Researcher: An arginine stands out on one of the target's strands, with acidic side chains and a tryptophan from our nanobody gathered around it. The target is the sigma 54 modulation protein / S30EA ribosomal protein from Pirellulaceae, possibly just one domain.

Target sequence: MMLSTHFGNLEASPSVRSDVEDLLLAAVDRFRSRVRTVKVSVRDVNGPRGGIDKKCRCVVHLKKMAPIVIEDADQNYRNLFNRVAERVSYTLSQKVDRVQKKSRSKKSKGKSSELANRSPA

Starting nanobody: QVQLVESGGGLVQAGGSLRLSCAASGFTFRIDRMAWYRQAPGKEREWVAAISTGDGSTRYADSVKGRFTISRDNAKNTVYLQMNSLKPEDTAVYYCNVDEDDGIEWWYSYWGQGTQVTVSA

Predicted structure:
């Protein structure tokens, strides 16, 4: 699993970079065997009062599943990154649960269909 | 081979006008945002104005509202900054900034080399 961060038209301190990296690694850690990469892009979208809004896009590329994309914005890096990490964790857990449920259903239906086709006679 | 070519800077007396332009080319993906920043000697680079390519919305730093107008020509990927009622404190190197959105994971940010604006008293 690989994590990459990019701060476009913003200067970010080493602590800000470390914070987003730590939060996102923690957010995906439970599912790391299913995660290929975590890519984080951050930029200034310049609000009406000048440079106060930050926007974040996080893309989690998964093995054998479609990627997760979370976008959010805030004036505060801590609020922004906490919320993105929470949404990534939640979305990832839902996506994995759906795949696991679908896989168990397919296996169960396959076995049931085969047994039903053998007639009671 | 992204290229940003800035022009229109120069020396002007206080109360005068200048029009800056920045021609953007060589992008692979959609240009998302075009902006102007400036940097006076010994100071940090500061945001001046931005225009969204989606809805055409514009935003301005408080120090330039009512005097500066940002606009763009979609057909040429060119952004303009009309600067009126210039003051000595507007003296700076003006930089074009362009954001590219790959529509997938990254925002890329590019900067011009700058054009000097000097406003004499």
């Amino acid at each position: 699993m690989m994590l990459s961060t990019h701060f476009g038209n913003l200067e970010a301190s080493p602590s800000v970079r470390s914070d987003v990296e730590d939060l996102l690694l923690a957010a995906v850690d439970r599912f790391r065997s299913r995660v290929r990469t975590v890519k984080v892009s951050v930029r200034d979208v310049n609000g009406p009062r000048g440079g106060i809004d930050k926007k974040c896009r996080c893309v989690v590329h998964l093995k054998k599943m479609a990627p997760i994309v979370i976008e959010d914005a805030d004036q505060n890096y801590r609020n922004l990154f906490n919320r993105v990490a929470e949404r990534v964790s939640y979305t990832l857990s839902q996506k994995v649960d759906r795949v696991q449920k679908k896989s168990r259903s397919k296996k169960s239906k396959g076995k049931s269909s085969e047994l039903a086709n053998r007639s009671p006679a | 081979q992204v290229q940003l070519v800035e022009s229109g800077g120069g020396l002007v007396q206080a109360g005068g006008s200048l029009r800056l332009s920045c021609a953007a080319s060589g992008f692979t993906f959609r240009i998302d945002r075009m902006a102007w920043y400036r940097q006076a000697p010994g100071k940090e680079r500061e945001w001046v104005a931005a225009i969204s390519t989606g809805d055409g919305s514009t935003r301005y730093a408080d120090s330039v509202k009512g005097r500066f107008t940002i606009s763009r020509d979609n057909a040429k990927n060119t952004v303009y900054l009309q600067m009126n009622s210039l003051k000595p404190e507007d003296t700076a190197v003006y930089y074009c900034n362009v954001d590219e959105d790959d529509g997938i994971e990254w925002w890329y940010s590019y900067w011009g080399q700058g054009t000097q604006v000097t406003v004499s008293a």

How do they meet?

Modeller: Nothing here is measured in a lab: the structures are computed, and each effect is judged from the predicted interface. Numbering runs sequentially along each chain, without an antibody scheme.

That arginine is the target's Arg43, which forms salt bridges with the binder's Asp32 in CDR1 and Asp99 in CDR3. More of CDR3, including Trp106 and Trp107, lies across the target's strands, while CDR2 and the framework meet the target loop around Asn46.

Researcher: The first round makes p.Trp106Tyr and p.Tyr108Phe in CDR3. What happens?

Modeller: The variant is expected to be a stronger binder and becomes the parent sequence. Trp106 packs against the target's Ser4, His6, Lys39 and Ser41. Tyrosine keeps the last three and hydrogen-bonds to Ser4, though that bond comes and goes in later models. Tyr108 has no lasting contact, whereas phenylalanine grazes the target's His6. Either mutation could be responsible.

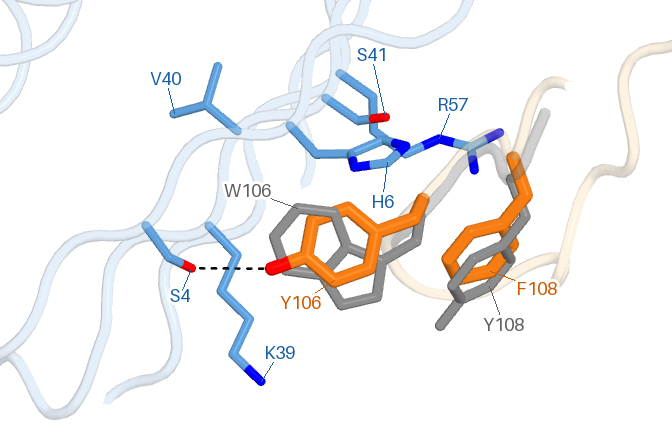
Binder mutations p.Trp106Tyr and p.Tyr108Phe near target Ser4, His6, Lys39 and Ser41, with old side chains gray, new ones orange and target residues blue. Throughout, dashed lines are the polar contacts of just the one model drawn; some don't hold up in repeat predictions, and the text doesn't count them.

Researcher: What about p.Glu105Asp, also in CDR3?

Modeller: We expect a stronger binder again, and the mutation is carried forward. Aspartate keeps glutamate's salt bridge to the target's Lys39 and hydrogen bond to His61, but gives up packing on Val59. The binder's Phe108 now settles against the target's His6. The shorter side chain may hold the same polar partners with less flexibility.

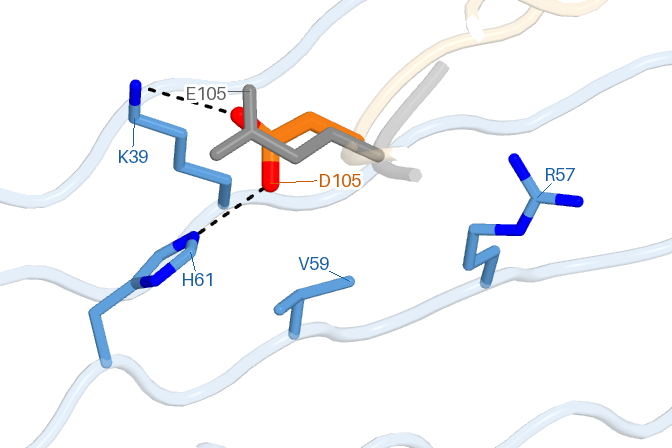
Mutation p.Glu105Asp beside target Lys39, Val59 and His61.

Researcher: And p.Asp99Glu with p.Tyr106Arg?

Modeller: That pair is expected to give a much weaker binder, with no reliable placement on the target. In the parent sequence, Asp99 pairs with the target's Arg43, and Tyr106 rests on His6, Lys39, Val40 and Ser41. Arginine might be repelled by Lys39, or glutamate might overshoot its partner; this round cannot separate them.

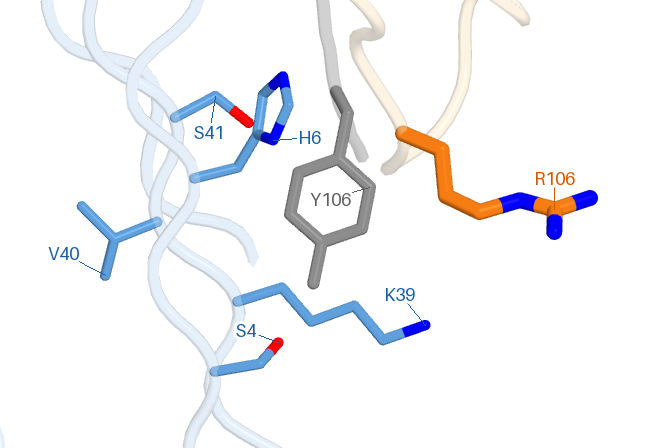
Mutation p.Tyr106Arg with target His6, Lys39, Val40 and Ser41.

Researcher: How does p.Tyr106Glu fare alongside p.Ser109Leu?

Modeller: A far weaker binder is expected, again without a trustworthy pose. Glutamate could complement the target's Lys39, but it lacks tyrosine's flat packing surface. The binder's Ser109 sits against the target's loop residues Gly8 and Asn9, where leucine may be too bulky.

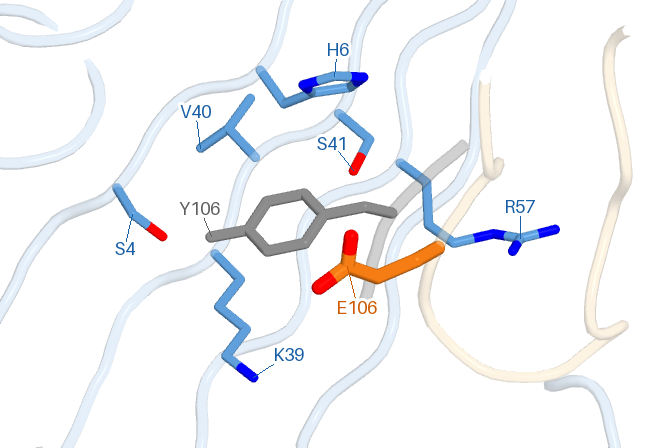
Mutation p.Tyr106Glu with target Ser4, His6, Lys39 and Ser41.

Researcher: Suppose the only mutation is p.Tyr106Phe.

Modeller: It is expected to bind about as well, so the parent sequence keeps tyrosine. Phenylalanine covers the same target residues, His6, Lys39, Val40 and Ser41, suggesting that the hydroxyl adds little.

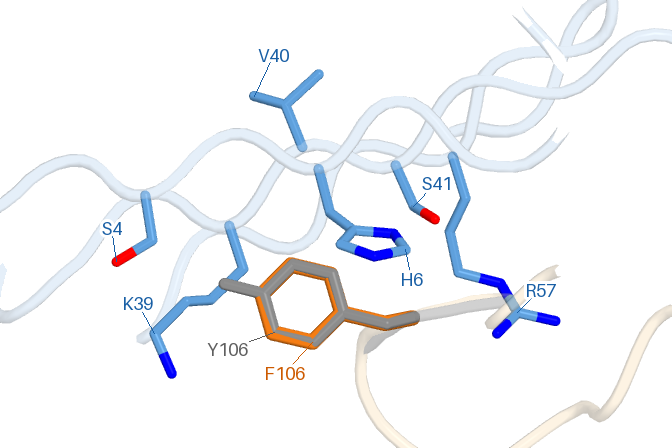
Mutation p.Tyr106Phe with target His6, Lys39, Val40 and Ser41.

Researcher: And p.Tyr106Thr?

Modeller: This one is expected to be a much weaker binder, and no convincing complex emerges. Threonine offers a hydroxyl but is probably too short to span the patch that tyrosine covers. Together with the phenylalanine result, this points to the aromatic ring as the useful feature.

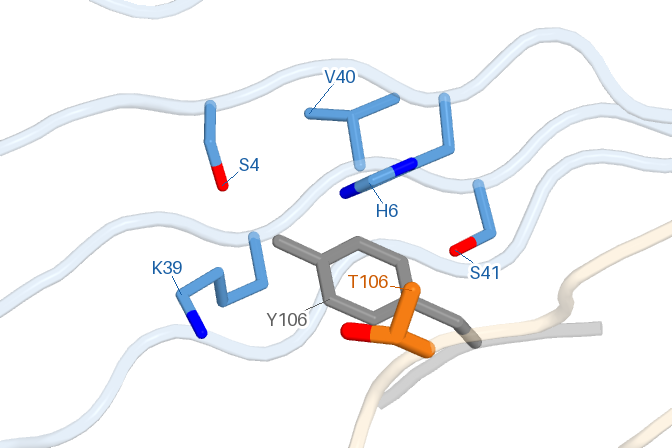
Mutation p.Tyr106Thr with target Ser4, His6, Lys39 and Ser41.

Researcher: What follows from p.Trp107Tyr and p.Phe108Ile?

Modeller: The expectation is a far weaker binder, whose position is uncertain. The binder's Trp107 makes backbone hydrogen bonds to the target's His6 and Ser41, and packs on Ser41, Arg43, Lys55, Cys56, Arg57 and Glu71. A broad indole suits the long stems of those basic side chains, and tyrosine may fill the space poorly. However, the Phe108 ring on the target's His6 disappears at the same time.

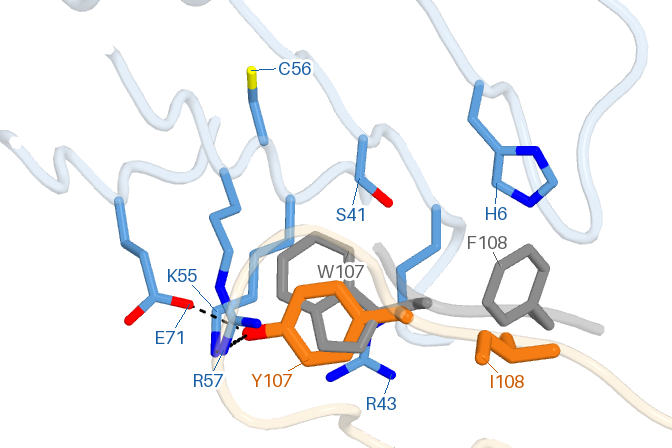
Mutations p.Trp107Tyr and p.Phe108Ile with target His6, Ser41, Arg43, Lys55 and Arg57.

Researcher: Staying in CDR3, what about p.Ile104Gly with p.Asp105Glu?

Modeller: Together they are expected to make a much weaker binder. Ile104 only brushes the target's Arg57 and Val59, and glycine gains a backbone hydrogen bond to Arg57. Glu105 retains the salt bridge to Lys39 and the hydrogen bond to His61, though not the packing on Lys39. These contacts hardly explain so large a drop. Glycine may loosen the loop, adding to the cost of undoing the earlier aspartate mutation.

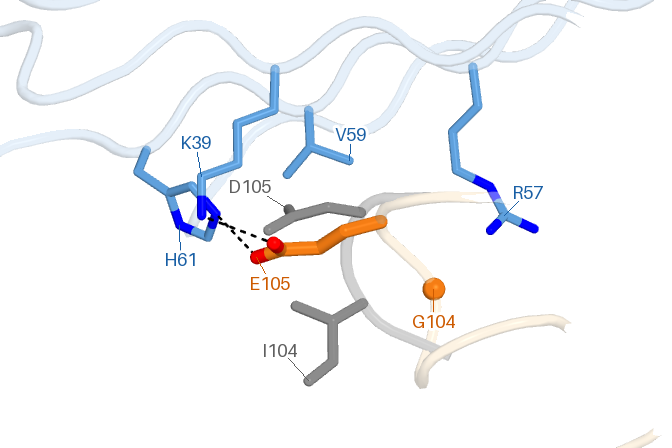
Mutations p.Ile104Gly and p.Asp105Glu with target Lys39, Arg57, Val59 and His61.

Researcher: Over in CDR2, what does p.Arg59Gly do?

Modeller: It is expected to be a weaker binder. The binder's Arg59 hydrogen-bonds to the backbone of the target's Val45 and Asn46 and packs on Asn46 and Gly47; glycine keeps none of this. The binder's Arg33 also loses its hydrogen bond to Asn46. New bonds from the binder's Arg33 and Tyr37 to the target's Asp44 apparently fail to compensate.

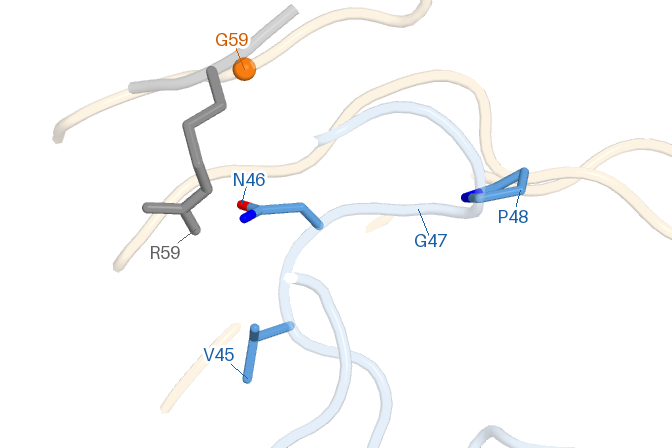
Mutation p.Arg59Gly beside target Val45, Asn46, Gly47 and Pro48.

Researcher: And p.Asp99Pro combined with p.Asp105Ser?

Modeller: Expect a far weaker binder, with no dependable docking. The mutations remove the acids facing the target's Arg43 and Lys39, and proline could also distort CDR3. Their separate costs are unknown.

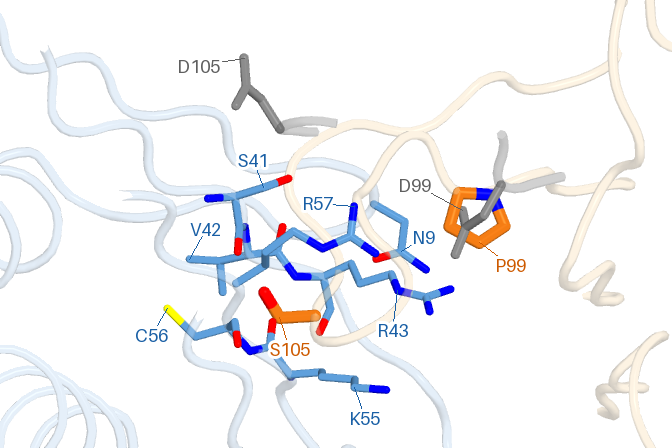
The p.Asp99Pro and p.Asp105Ser variant laid onto the parent's pose, with target Ser41, Arg43, Lys55 and Arg57.

Researcher: What about p.Phe29Tyr in CDR1 and p.Ser52Asp in CDR2?

Modeller: This variant is expected to be a stronger binder, and both mutations join the parent sequence. Neither position touches the target consistently, before or after, so the contacts offer no explanation. Loop shape or added negative charge near a basic target might matter, but that is conjecture.

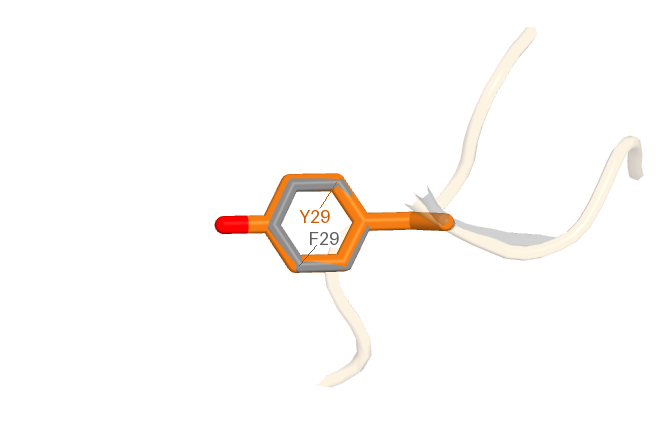
Mutation p.Phe29Tyr, with no target residue close enough to be drawn.

Researcher: Back in CDR3, how does p.Asp101Asn fare?

Modeller: A much weaker binder is expected, and it finds no reliable pose. The binder's Asp101 forms a salt bridge with the target's Arg57. Asparagine is nearly the same size but neutral, which suggests the charge itself is needed.

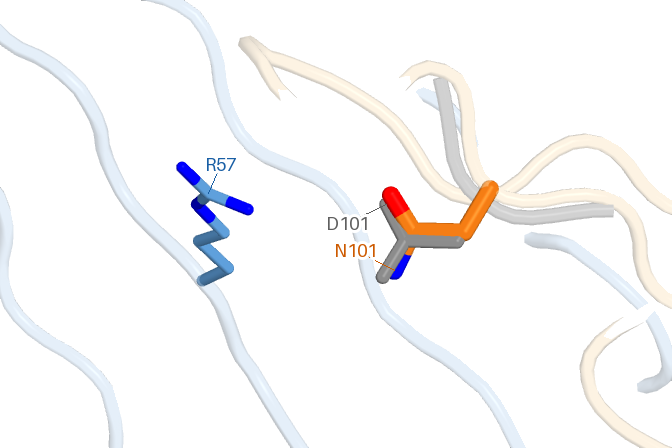
Mutation p.Asp101Asn with target Arg57.

Researcher: And p.Asp105Thr with p.Tyr106Phe?

Modeller: They are expected to yield a far weaker binder. Threonine packs on the target's Lys39 and Val59 but loses the salt bridge to Lys39 and the hydrogen bond to His61. Phe106 keeps the ring's contacts except Val40. Elsewhere, the binder's Asn97, Trp107 and Phe108 lose touch with the target's Asn9, Glu71 and His6, respectively. Since p.Tyr106Phe alone makes little difference in an earlier parent, losing the acid is the likelier cause.

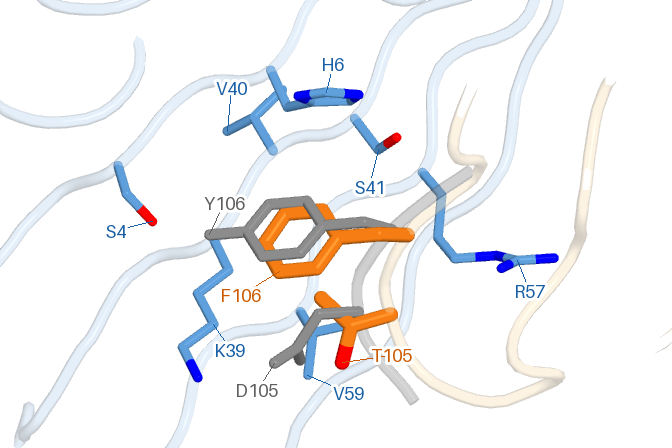
Mutations p.Asp105Thr and p.Tyr106Phe with target His6, Lys39, Ser41 and Val59.

Researcher: What comes of p.Asp32Ile and p.Phe108Ile?

Modeller: The pair is expected to be a weaker binder. At binder position 32, plain packing replaces the salt bridge to the target's Arg43, and Ile108 only skims His6. The binder's Tyr106 gains a hydrogen bond to the target's Ser4, while its Arg33 leaves Val45. Either mutation could contribute. The milder loss here hints that p.Trp107Tyr drives much of the earlier drop involving isoleucine 108.

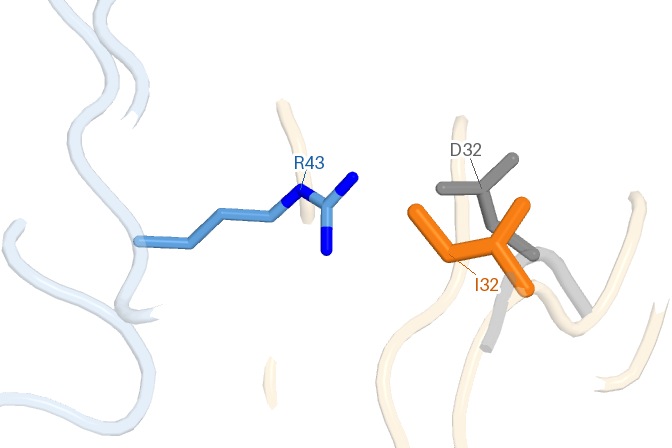
Mutation p.Asp32Ile with target Arg43.

Researcher: And p.Arg59Tyr?

Modeller: It is expected to be a much weaker binder. In this parent sequence, Arg59 packs on the target's Gly47 and Pro48, and tyrosine keeps only Pro48. The binder's Arg33 and Ala50 both lose contact with the target's Asn46, and Arg33's move away from the like-charged Arg43 brings no rescue. As with glycine, replacing arginine seems to unsettle the hold on this loop.

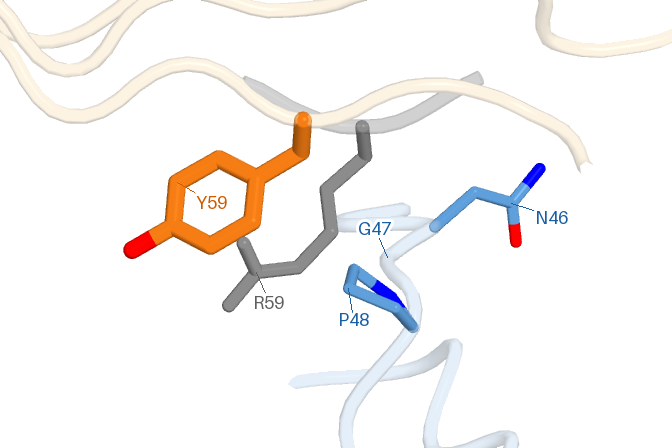
Mutation p.Arg59Tyr beside target Asn46, Gly47 and Pro48.

Researcher: Which design comes out best overall?

Modeller: The one carrying p.Phe29Tyr, p.Ser52Asp, p.Glu105Asp, p.Trp106Tyr and p.Tyr108Phe. It is expected to be a much stronger binder than the starting nanobody, although its predicted interface is only moderately confident.

Its sequence: QVQLVESGGGLVQAGGSLRLSCAASGFTYRIDRMAWYRQAPGKEREWVAAIDTGDGSTRYADSVKGRFTISRDNAKNTVYLQMNSLKPEDTAVYYCNVDEDDGIDYWFSYWGQGTQVTVSA

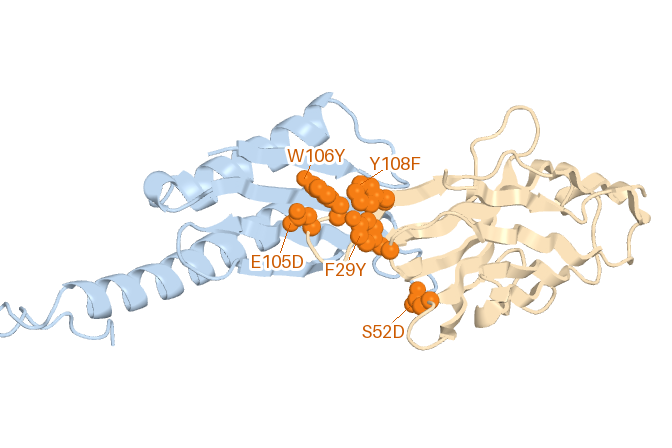
The final complex, with the target pale blue, the binder pale orange and side chains that differ from the start as orange spheres.

Researcher: So what does this target want from a binder?

Modeller: The predictions favor acids facing its basic strands, with aromatic rings packed between them. The clearest cases are the binder's Asp101 against the target's Arg57, and Asp105, preferred over glutamate, against Lys39 and His61. Asp32 and Asp99 against the target's Arg43 also look worth keeping, though they change only in paired mutations.

Binder position 106 needs a ring, with tyrosine or phenylalanine serving equally. Trp107 appears to be the central anchor, with Phe108 beside it on the target's His6, again on paired evidence. Arg59 suits the target loop from Val45 to Pro48 better than glycine or tyrosine does. The predictions argue against neutralizing the acids, putting a non-aromatic side chain at 106, or disturbing the hold on the target's Asn46.